# Shaping an antibody interface against a protochlorophyllide reductase-like domain

The target is a protein from Gammaproteobacteria containing a light-independent protochlorophyllide reductase subunit B-like C-terminal domain. The site is a mostly helical surface with adjoining loops, and the binder is an antibody Fv.

Target sequence: MSDDSALAEANEIDEEVKFAADAAPYIERIPGFVRGVALKAMIAKAKEKGVTLIDGAFMDENNPMK

Starting design: VH: QVQLQESGPGLVKPSETLSLTCTVSGGSVSSDTSIWGWIRQPPGKGLEWIGSIDSSGTTNYNPSLKSRVTISVDTSKNQFSLKMNSMTAADTAVYYCARGEVVEDPDTGRLSFRSFAYWGQGTLVTVSS VL: QSALTQPPSVSGAPGQRVAISCTGSSALIESELGVHWYQQLPRTAPKLLIYGNSNRDSGVPDRFSGSQSGTSASLVITGLQPEDEADYFCQSYDDNIDGAVFGTGTKVTVL

Computed backbone of the complex, before any changes:
């Protein structure tokens, strides 16, 4: 429920780079106060790597404030 | 280096709206690593966080003040602003703008939050008839 | 509202060690963003000393250190100097409100 809401908000940040459903738990763990800034940083990392779908493995590997 | 400067009236009448502006220099208010905040301090008392805004337009407000506070950004002037309605004598305080910064730890690659590392000098706002 | 409680005052002679506690709920003290500490000299803006529990900000003397354990965070000043006489605030983030919470403040007096 809240995972779906956080994922939906995350997927409004960038027009090209999106987060997969299995990324939602990682997004939820990011403290809300910094979540927007942290997600933009993850999107920037994805773009550097030519990735357009950020999945749970990407989130885990790129260490978004565990 | 990033510098912050508050501007606005020093005197506000009861029930009126406070409007303060923070001018950012040496950096951009649109910074994707920054969270822009307002904090106040009644004379001789402690610090109270009012609210914040980031580059995505996400705002967070102190629940005790949320009903009468609006924080906004003007990218063309490189400023962010505070409006607070229905001022009372209890709102008399020094008002600070501040910048929180998310940084990447060069050793671990993890993101960390420096919190409010940059502050304006503060501006005293007195609420009096 | 969540609260971070500090002693109202602490004091020490020059060269001594003082510690300032910051206590609160586990949500505040064990925050993923950490506990932060500020020094406020008279009539000046707060200055960040410690962020993320224990990271010393640039230019802060190494006699200032921070730590967090259990439901408490602490700022320690060793080798106390006259210029350390100031107010000190801890600060954390409350995930329930997505917002910052400042501690009640501690006045450090150098005897």
């Amino acid at each position: 429920m809240s995972d779906d809401s956080a994922l939906a908000e995350a997927n409004e940040i960038d027009e090209e780079v999106k987060f997969a459903a299995d990324a939602a738990p990682y997004i939820e763990r990011i403290p809300g106060f910094v979540r927007g800034v942290a997600l933009k940083a993850m999107i920037a990392k994805a773009k550097e790597k030519g990735v357009t779908l950020i999945d749970g493995a990407f989130m885990d590997e790129n260490n978004p404030m565990k | 280096q990033v510098q912050l400067q508050e501007s606005g009236p020093g005197l506000v009448k009861p029930s009126e709206t406070l409007s303060l502006t923070c001018t950012v220099s040496g950096g951009s208010v649109s910074s994707d690593t920054s969270i822009w905040g307002w904090i106040r301090q009644p004379p001789g008392k402690g610090l109270e966080w009012i609210g914040s805004i980031d580059s995505s337009g996400t705002t967070n407000y102190n629940p005790s003040l949320k009903s009468r506070v609006t924080i906004s950004v003007d990218t063309s002037k490189n400023q962010f602003s505070l409006k607070m309605n229905s001022m009372t004598a209890a709102d008399t305080a020094v008002y600070y703008c501040a910048r929180g910064e998310v940084v990447e730890d060069p050793d671990t690659g993890r993101l960390s939050f420096r919190s409010f590392a940059y502050w304006g000098q503060g501006t005293l706002v007195t609420v009096s008839s | 509202q969540s609260a971070l409680t500090q002693p109202p005052s602490v004091s020490g002679a020059p060269g001594q060690r003082v510690a300032i506690s910051c206590t609160g709920s586990s949500a505040l003290i064990e925050s993923e963003l950490g506990v932060h500490w500020y020094q406020q000299l008279p009539r000046t803006a707060p200055k960040l000393l410690i962020y993320g529990n224990s990271n010393r900000d640039s230019g802060v003397p190494d006699r200032f250190s921070g730590s967090q354990s259990g439901t408490s965070a602490s700022l320690v000043i060793t080798g106390l100097q006259p210029e350390d006489e100031a107010d000190y605030f801890c600060q954390s983030y409350d995930d329930n409100i997505d917002g910052a919470v400042f501690g009640t403040g501690t006045k450090v007096t150098v005897l």

HC and LC mark the binder's heavy and light chains, each numbered sequentially; unlabelled residues belong to the target. At the start, target F33 is surrounded by HC I35, HC W49, HC S52, HC F113 and LC Y93. P31, V34 and V37 extend this hydrophobic patch, while K40 and K45 form salt bridges with HC D32 and HC E104, respectively.

The structures and binding effects described here, however plausible, are computed rather than measured.

## 1. HC T33K/R110K

HC T33K/R110K is expected to leave affinity about the same. HC 33 only grazes V37 as either residue. HC 110 trades a faint contact with N63 for packing against K66, while HC L111 gains a backbone hydrogen bond to P64 and loses A41. The starting design remains the current lead.

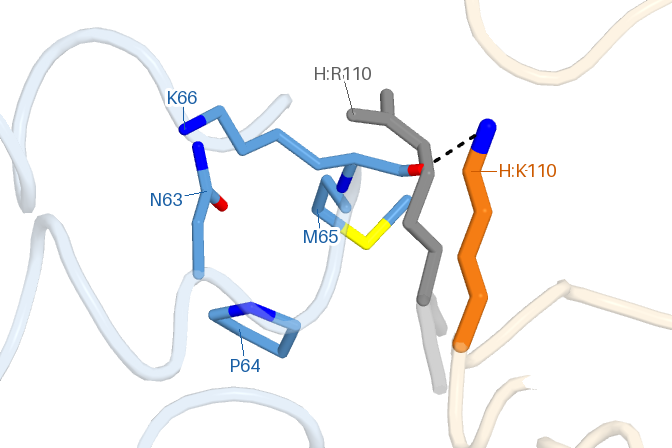
HC R110K beside N63, P64, M65 and K66, with the old side chain gray, the new one orange and target residues blue. In every panel, a dashed line is a polar contact in that particular model; the text counts only contacts that most of the models share.

## 2. HC S112G/LC Y93R

With HC S112G/LC Y93R, the modelled interface deteriorates sharply, and the pair is dropped. No reliable complex is predicted, so the new contacts are unknown. HC S112 only brushes M65, whereas LC Y93 lies against F33. A charge beside that ring may be costly, though glycine could also loosen CDR-H3.

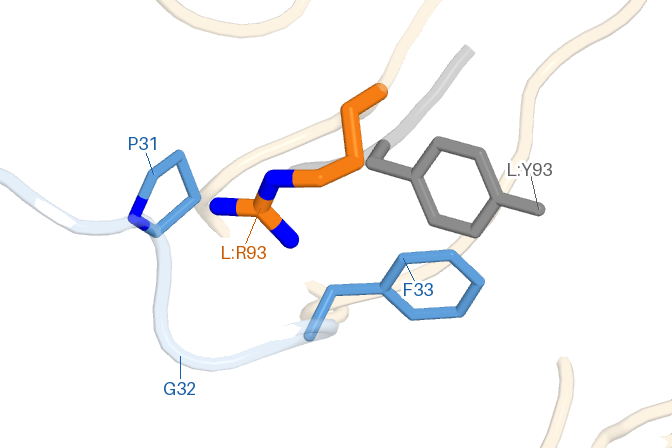
LC Y93R with target P31, G32 and F33.

## 3. HC S34W/R110Q

HC S34W/R110Q is expected neither to help nor to hurt. Despite its bulk, tryptophan merely skims V37, as serine does. Glutamine rests against K66 and hydrogen-bonds to its backbone, without displacing the current lead.

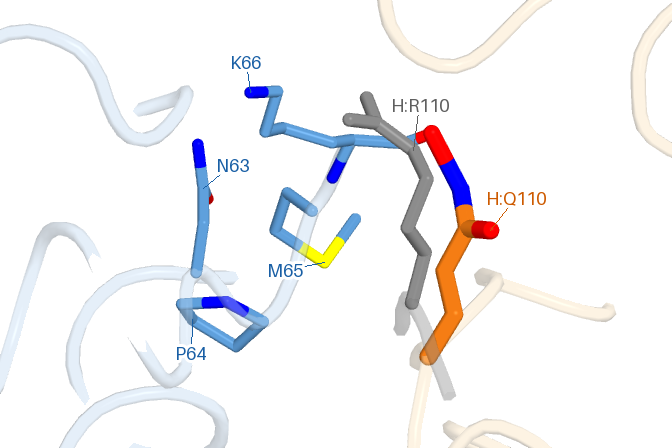
HC R110Q near target N63 through K66.

## 4. HC S55T

HC S55T makes no appreciable difference to predicted affinity and is not kept. Both side chains carry a hydroxyl and hydrogen-bond to K40, so the extra methyl apparently adds little.

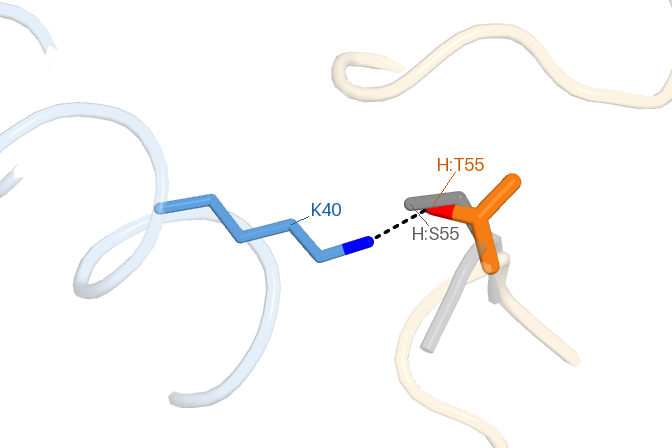
HC S55T next to target K40.

## 5. HC D32Y/R110L

HC D32Y/R110L is expected to bind much like the current lead, which stays. Tyrosine keeps the packing against K40 but gives up the salt bridge, and leucine finds no lasting partner. This suggests that the bridge is dispensable.

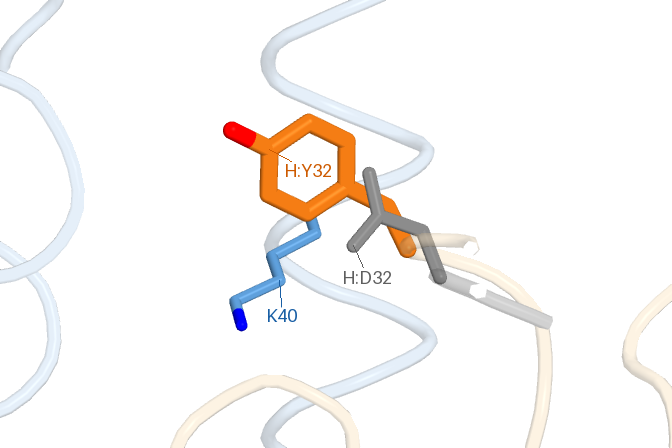
HC D32Y beside target K40.

## 6. HC I35L

HC I35L leaves the modelled interface about as good as before and is set aside. Isoleucine touches F33, V34 and V37, while leucine retains only F33. New contacts elsewhere, including a hydrogen bond from HC S56 to K40, may compensate.

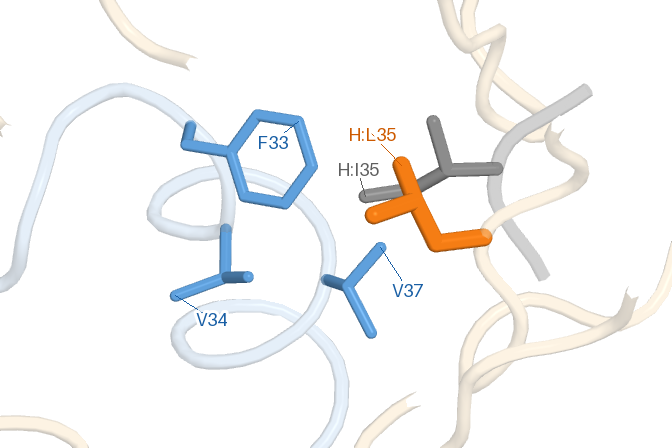
HC I35L with target F33, V34 and V37.

## 7. HC D32Y/LC D98E

HC D32Y/LC D98E is expected to have little effect on affinity. Tyrosine again forfeits the salt bridge, this time spreading over K40, A41 and A44. The longer acid at LC 98 still sits against G32. Neither change is carried forward.

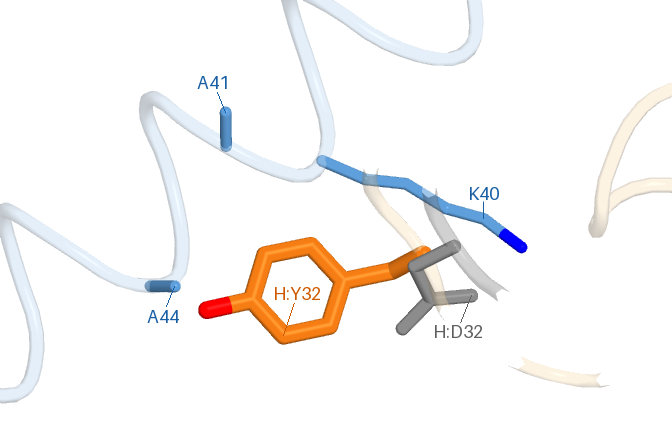
HC D32Y alongside target K40, A41 and A44.

## 8. HC S112V

HC S112V is expected to enhance affinity and becomes the current lead. The residue itself only exchanges a marginal contact with M65 for one with P64. Its neighbours do more: HC R110 hydrogen-bonds to the N63 backbone, and HC L111 reaches M42. The β-branched valine may therefore act by steadying CDR-H3.

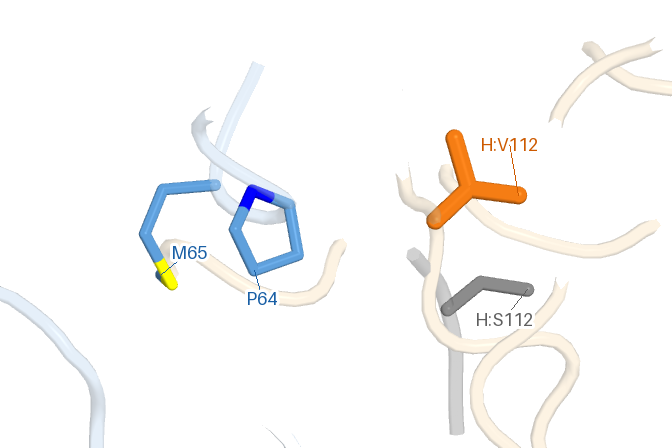
HC S112V near target P64 and M65.

## 9. HC S55D/LC E32A

With HC S55D/LC E32A, predicted binding holds level and the current lead stands. HC D55 forms a salt bridge to K40 as HC D32 loses its own, so one acid seems simply to replace another. Alanine at LC 32 keeps P31 but no longer reaches M65.

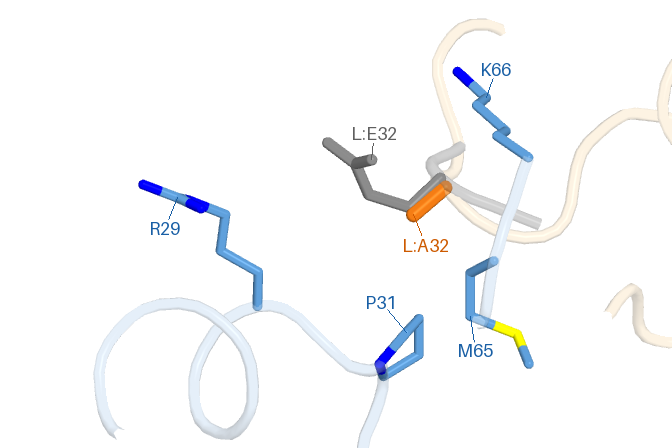
LC E32A with target R29, P31, M65 and K66.

## 10. HC D54Y/F113W

HC D54Y/F113W is expected to be a stronger binder and takes over as the current lead. Where aspartate scarcely meets V37, tyrosine packs against F33 and hydrogen-bonds to its backbone. Tryptophan preserves phenylalanine's contacts with F33 and V34. More aromatic surface plausibly suits this patch, outweighing lost hydrogen bonds to K40, but the two changes cannot be credited separately.

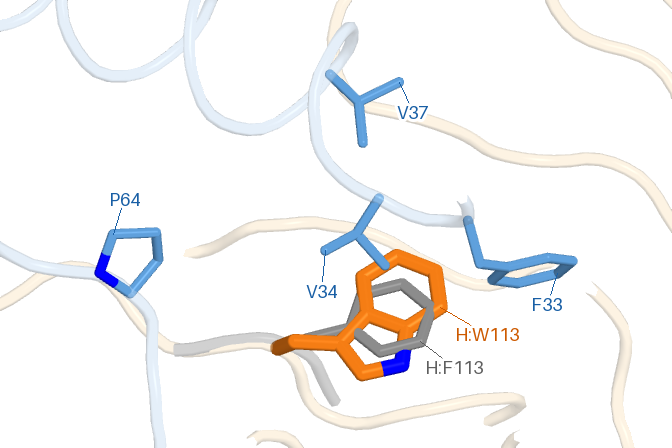
HC F113W among target F33, V34, V37 and P64.

## 11. LC G52L/N53E

LC G52L/N53E is expected to leave binding essentially unchanged and is not adopted. Both CDR-L2 positions stay at the fringe near K66, with leucine also brushing P64 and M65. They seem too peripheral to matter much.

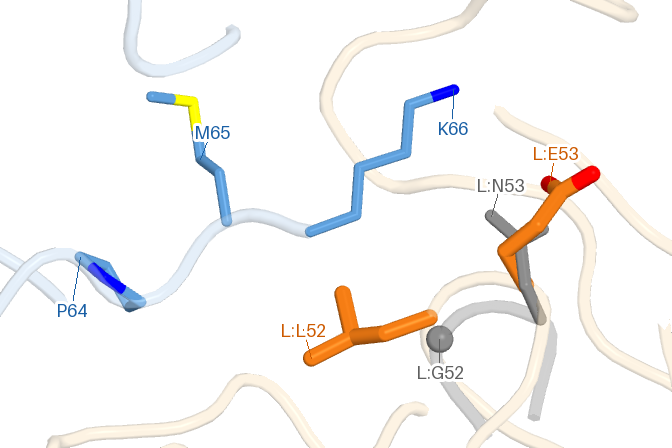
LC G52L/N53E near target P64, M65 and K66.

## 12. HC D32E/LC L33M

With HC D32E/LC L33M, the modelled interface improves, giving a new current lead. HC E32 touches K40 without the former salt bridge. Methionine keeps leucine's contacts with P31 and V34 and adds P64 and M65, so its flexible chain may help by spanning both hydrophobic stretches. LC E32 also gains packing against R29, and LC D95 against P31. Neither change is tested alone.

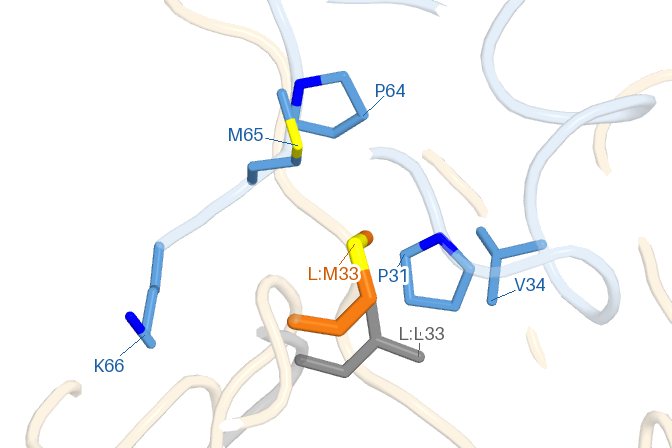
LC L33M with target P31, V34, P64, M65 and K66.

## 13. HC Y54E/LC S31P

HC Y54E/LC S31P is expected to reduce affinity and is discarded. Glutamate retains tyrosine's contact with V37 but loses the hydrogen bond to the F33 backbone. Proline gives up serine's glancing contacts with P31 and K66. Either the missing bond or a constrained CDR-L1 could be responsible.

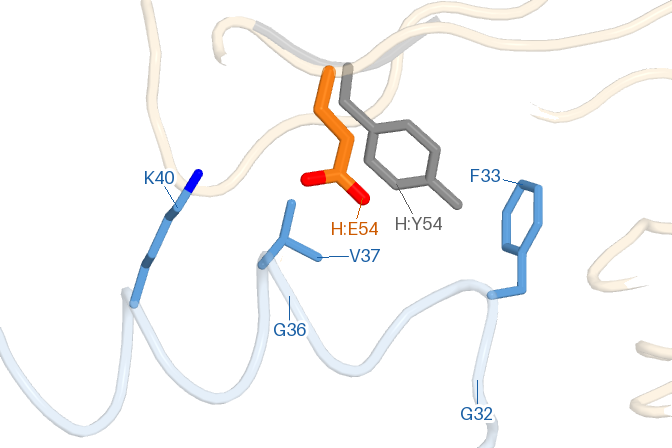
HC Y54E beside target G32, F33, G36, V37 and K40.

## 14. HC G109L/LC G52A

HC G109L/LC G52A is expected to hurt, so the current lead stays. HC 109 keeps its backbone hydrogen bond to K45, and LC 52 loses only a faint touch on K66. The contacts do not explain the decline; perhaps the CDR-H3 backbone prefers glycine here.

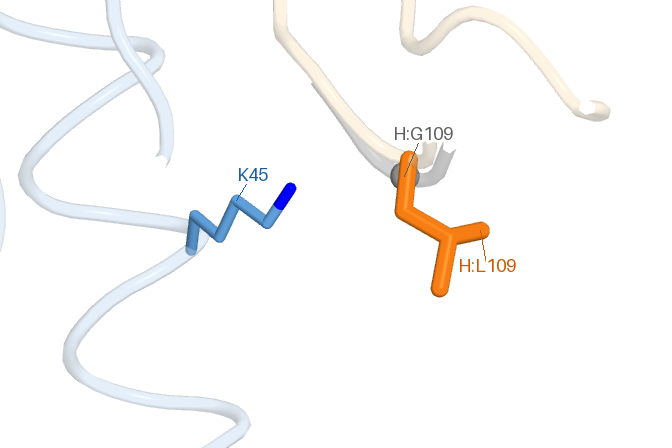
HC G109L next to target K45.

## 15. LC E32I/D98S

LC E32I/D98S is expected to be a much weaker binder and is rejected. In the current lead, LC E32 makes a salt bridge with R29 and a backbone hydrogen bond with K66. Isoleucine loses both, although it packs against R29, P31 and M65. Serine at LC 98 also lets go of G32, so both changes may contribute.

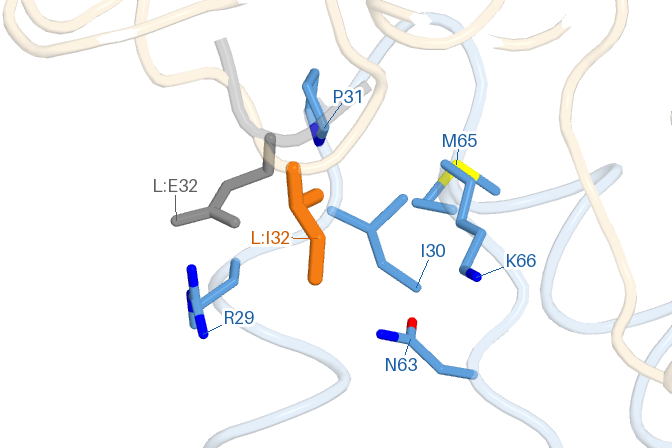
LC E32I with nearby target residues, including R29, P31, M65 and K66.

## 16. HC L111I

With HC L111I, the modelled interface deteriorates, and leucine is retained. Isoleucine keeps A41, M42, P64 and the backbone bond to N62, but loses K45. The bond from HC R110 to E61 and the bridge from LC E32 to R29 also disappear. Branching closer to the backbone probably shifts how the loop sits.

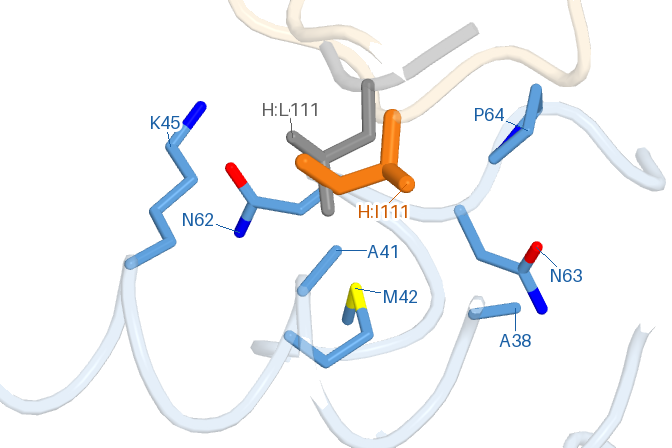
HC L111I among target residues including A41, M42, K45, N62 and P64.

## 17. HC E32D/LC E32I

HC E32D/LC E32I is expected to reduce affinity greatly and is not kept. Aspartate restores the K40 salt bridge, while isoleucine again removes the R29 bridge and K66 backbone bond. Two large losses sharing LC E32I make it the likely cause. Alanine is tolerated there in trial 9, possibly because that earlier lead lacks these interactions.

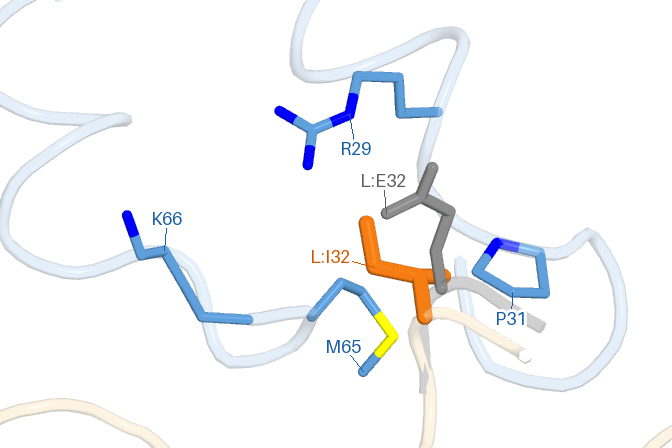
LC E32I beside target R29, P31, M65 and K66.

## 18. HC I35L/LC D95Y

HC I35L/LC D95Y is expected to hurt badly and is dropped. HC 35 still touches F33 and V37. Tyrosine at LC 95 trades aspartate's hydrogen bond to the G32 backbone for one to the R29 backbone, and HC Y54 loses its bond to F33. Since HC I35L alone is neutral in trial 6, the bulky tyrosine is the likelier cause, although the backgrounds differ.

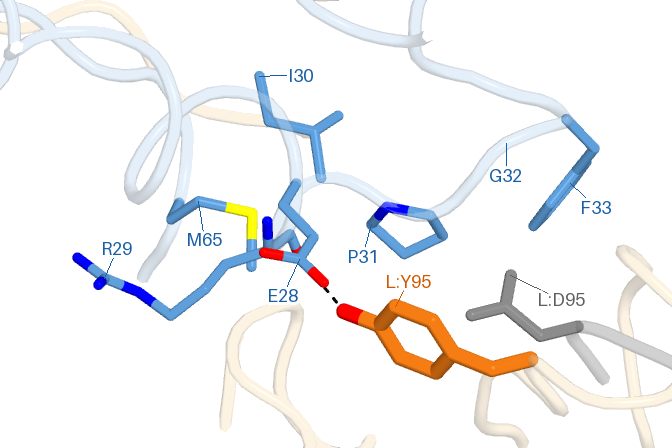
LC D95Y with target E28 through F33 and M65.

## The resulting design and what the target favors

The best design comes from trial 12 and carries HC D32E/D54Y/S112V/F113W with LC L33M. It is expected to be a far stronger binder than the start, and its interface is predicted with confidence.

Final design: VH: QVQLQESGPGLVKPSETLSLTCTVSGGSVSSETSIWGWIRQPPGKGLEWIGSIYSSGTTNYNPSLKSRVTISVDTSKNQFSLKMNSMTAADTAVYYCARGEVVEDPDTGRLVWRSFAYWGQGTLVTVSS VL: QSALTQPPSVSGAPGQRVAISCTGSSALIESEMGVHWYQQLPRTAPKLLIYGNSNRDSGVPDRFSGSQSGTSASLVITGLQPEDEADYFCQSYDDNIDGAVFGTGTKVTVL

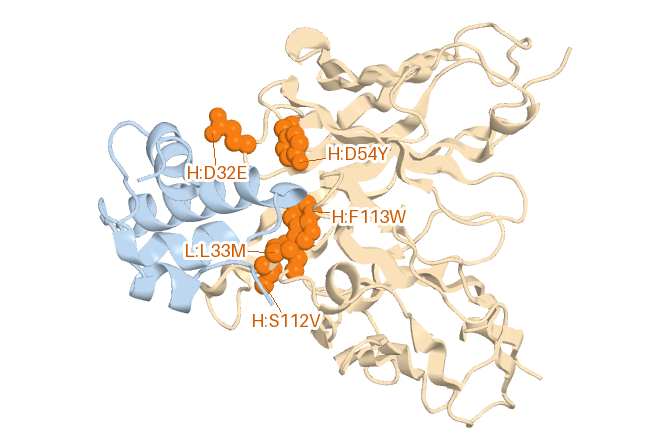
The whole final complex, with the target pale blue, the binder pale orange and side chains that differ from the start as orange spheres.

The predictions favor aromatic and aliphatic cover for F33, V34 and V37, supplied by HC I35, HC W49, HC V102, HC W113, HC F116 and LC Y93, with HC Y54 adding a hydrogen bond to the target backbone. In CDR-H3 they favor leucine at HC 111 against A41, M42, K45 and P64, valine at HC 112 and probably glycine at HC 109. On the light chain, the preferred arrangement has methionine at LC 33 reaching P64 and M65, glutamate at LC 32 facing R29, and aspartate at LC 95 beside G32.

A salt bridge to K40 appears optional. Isoleucine at HC 111 is disfavored, and the paired changes suggest also avoiding arginine at LC 93, glutamate at HC 54, isoleucine at LC 32 and a bulky ring at LC 95.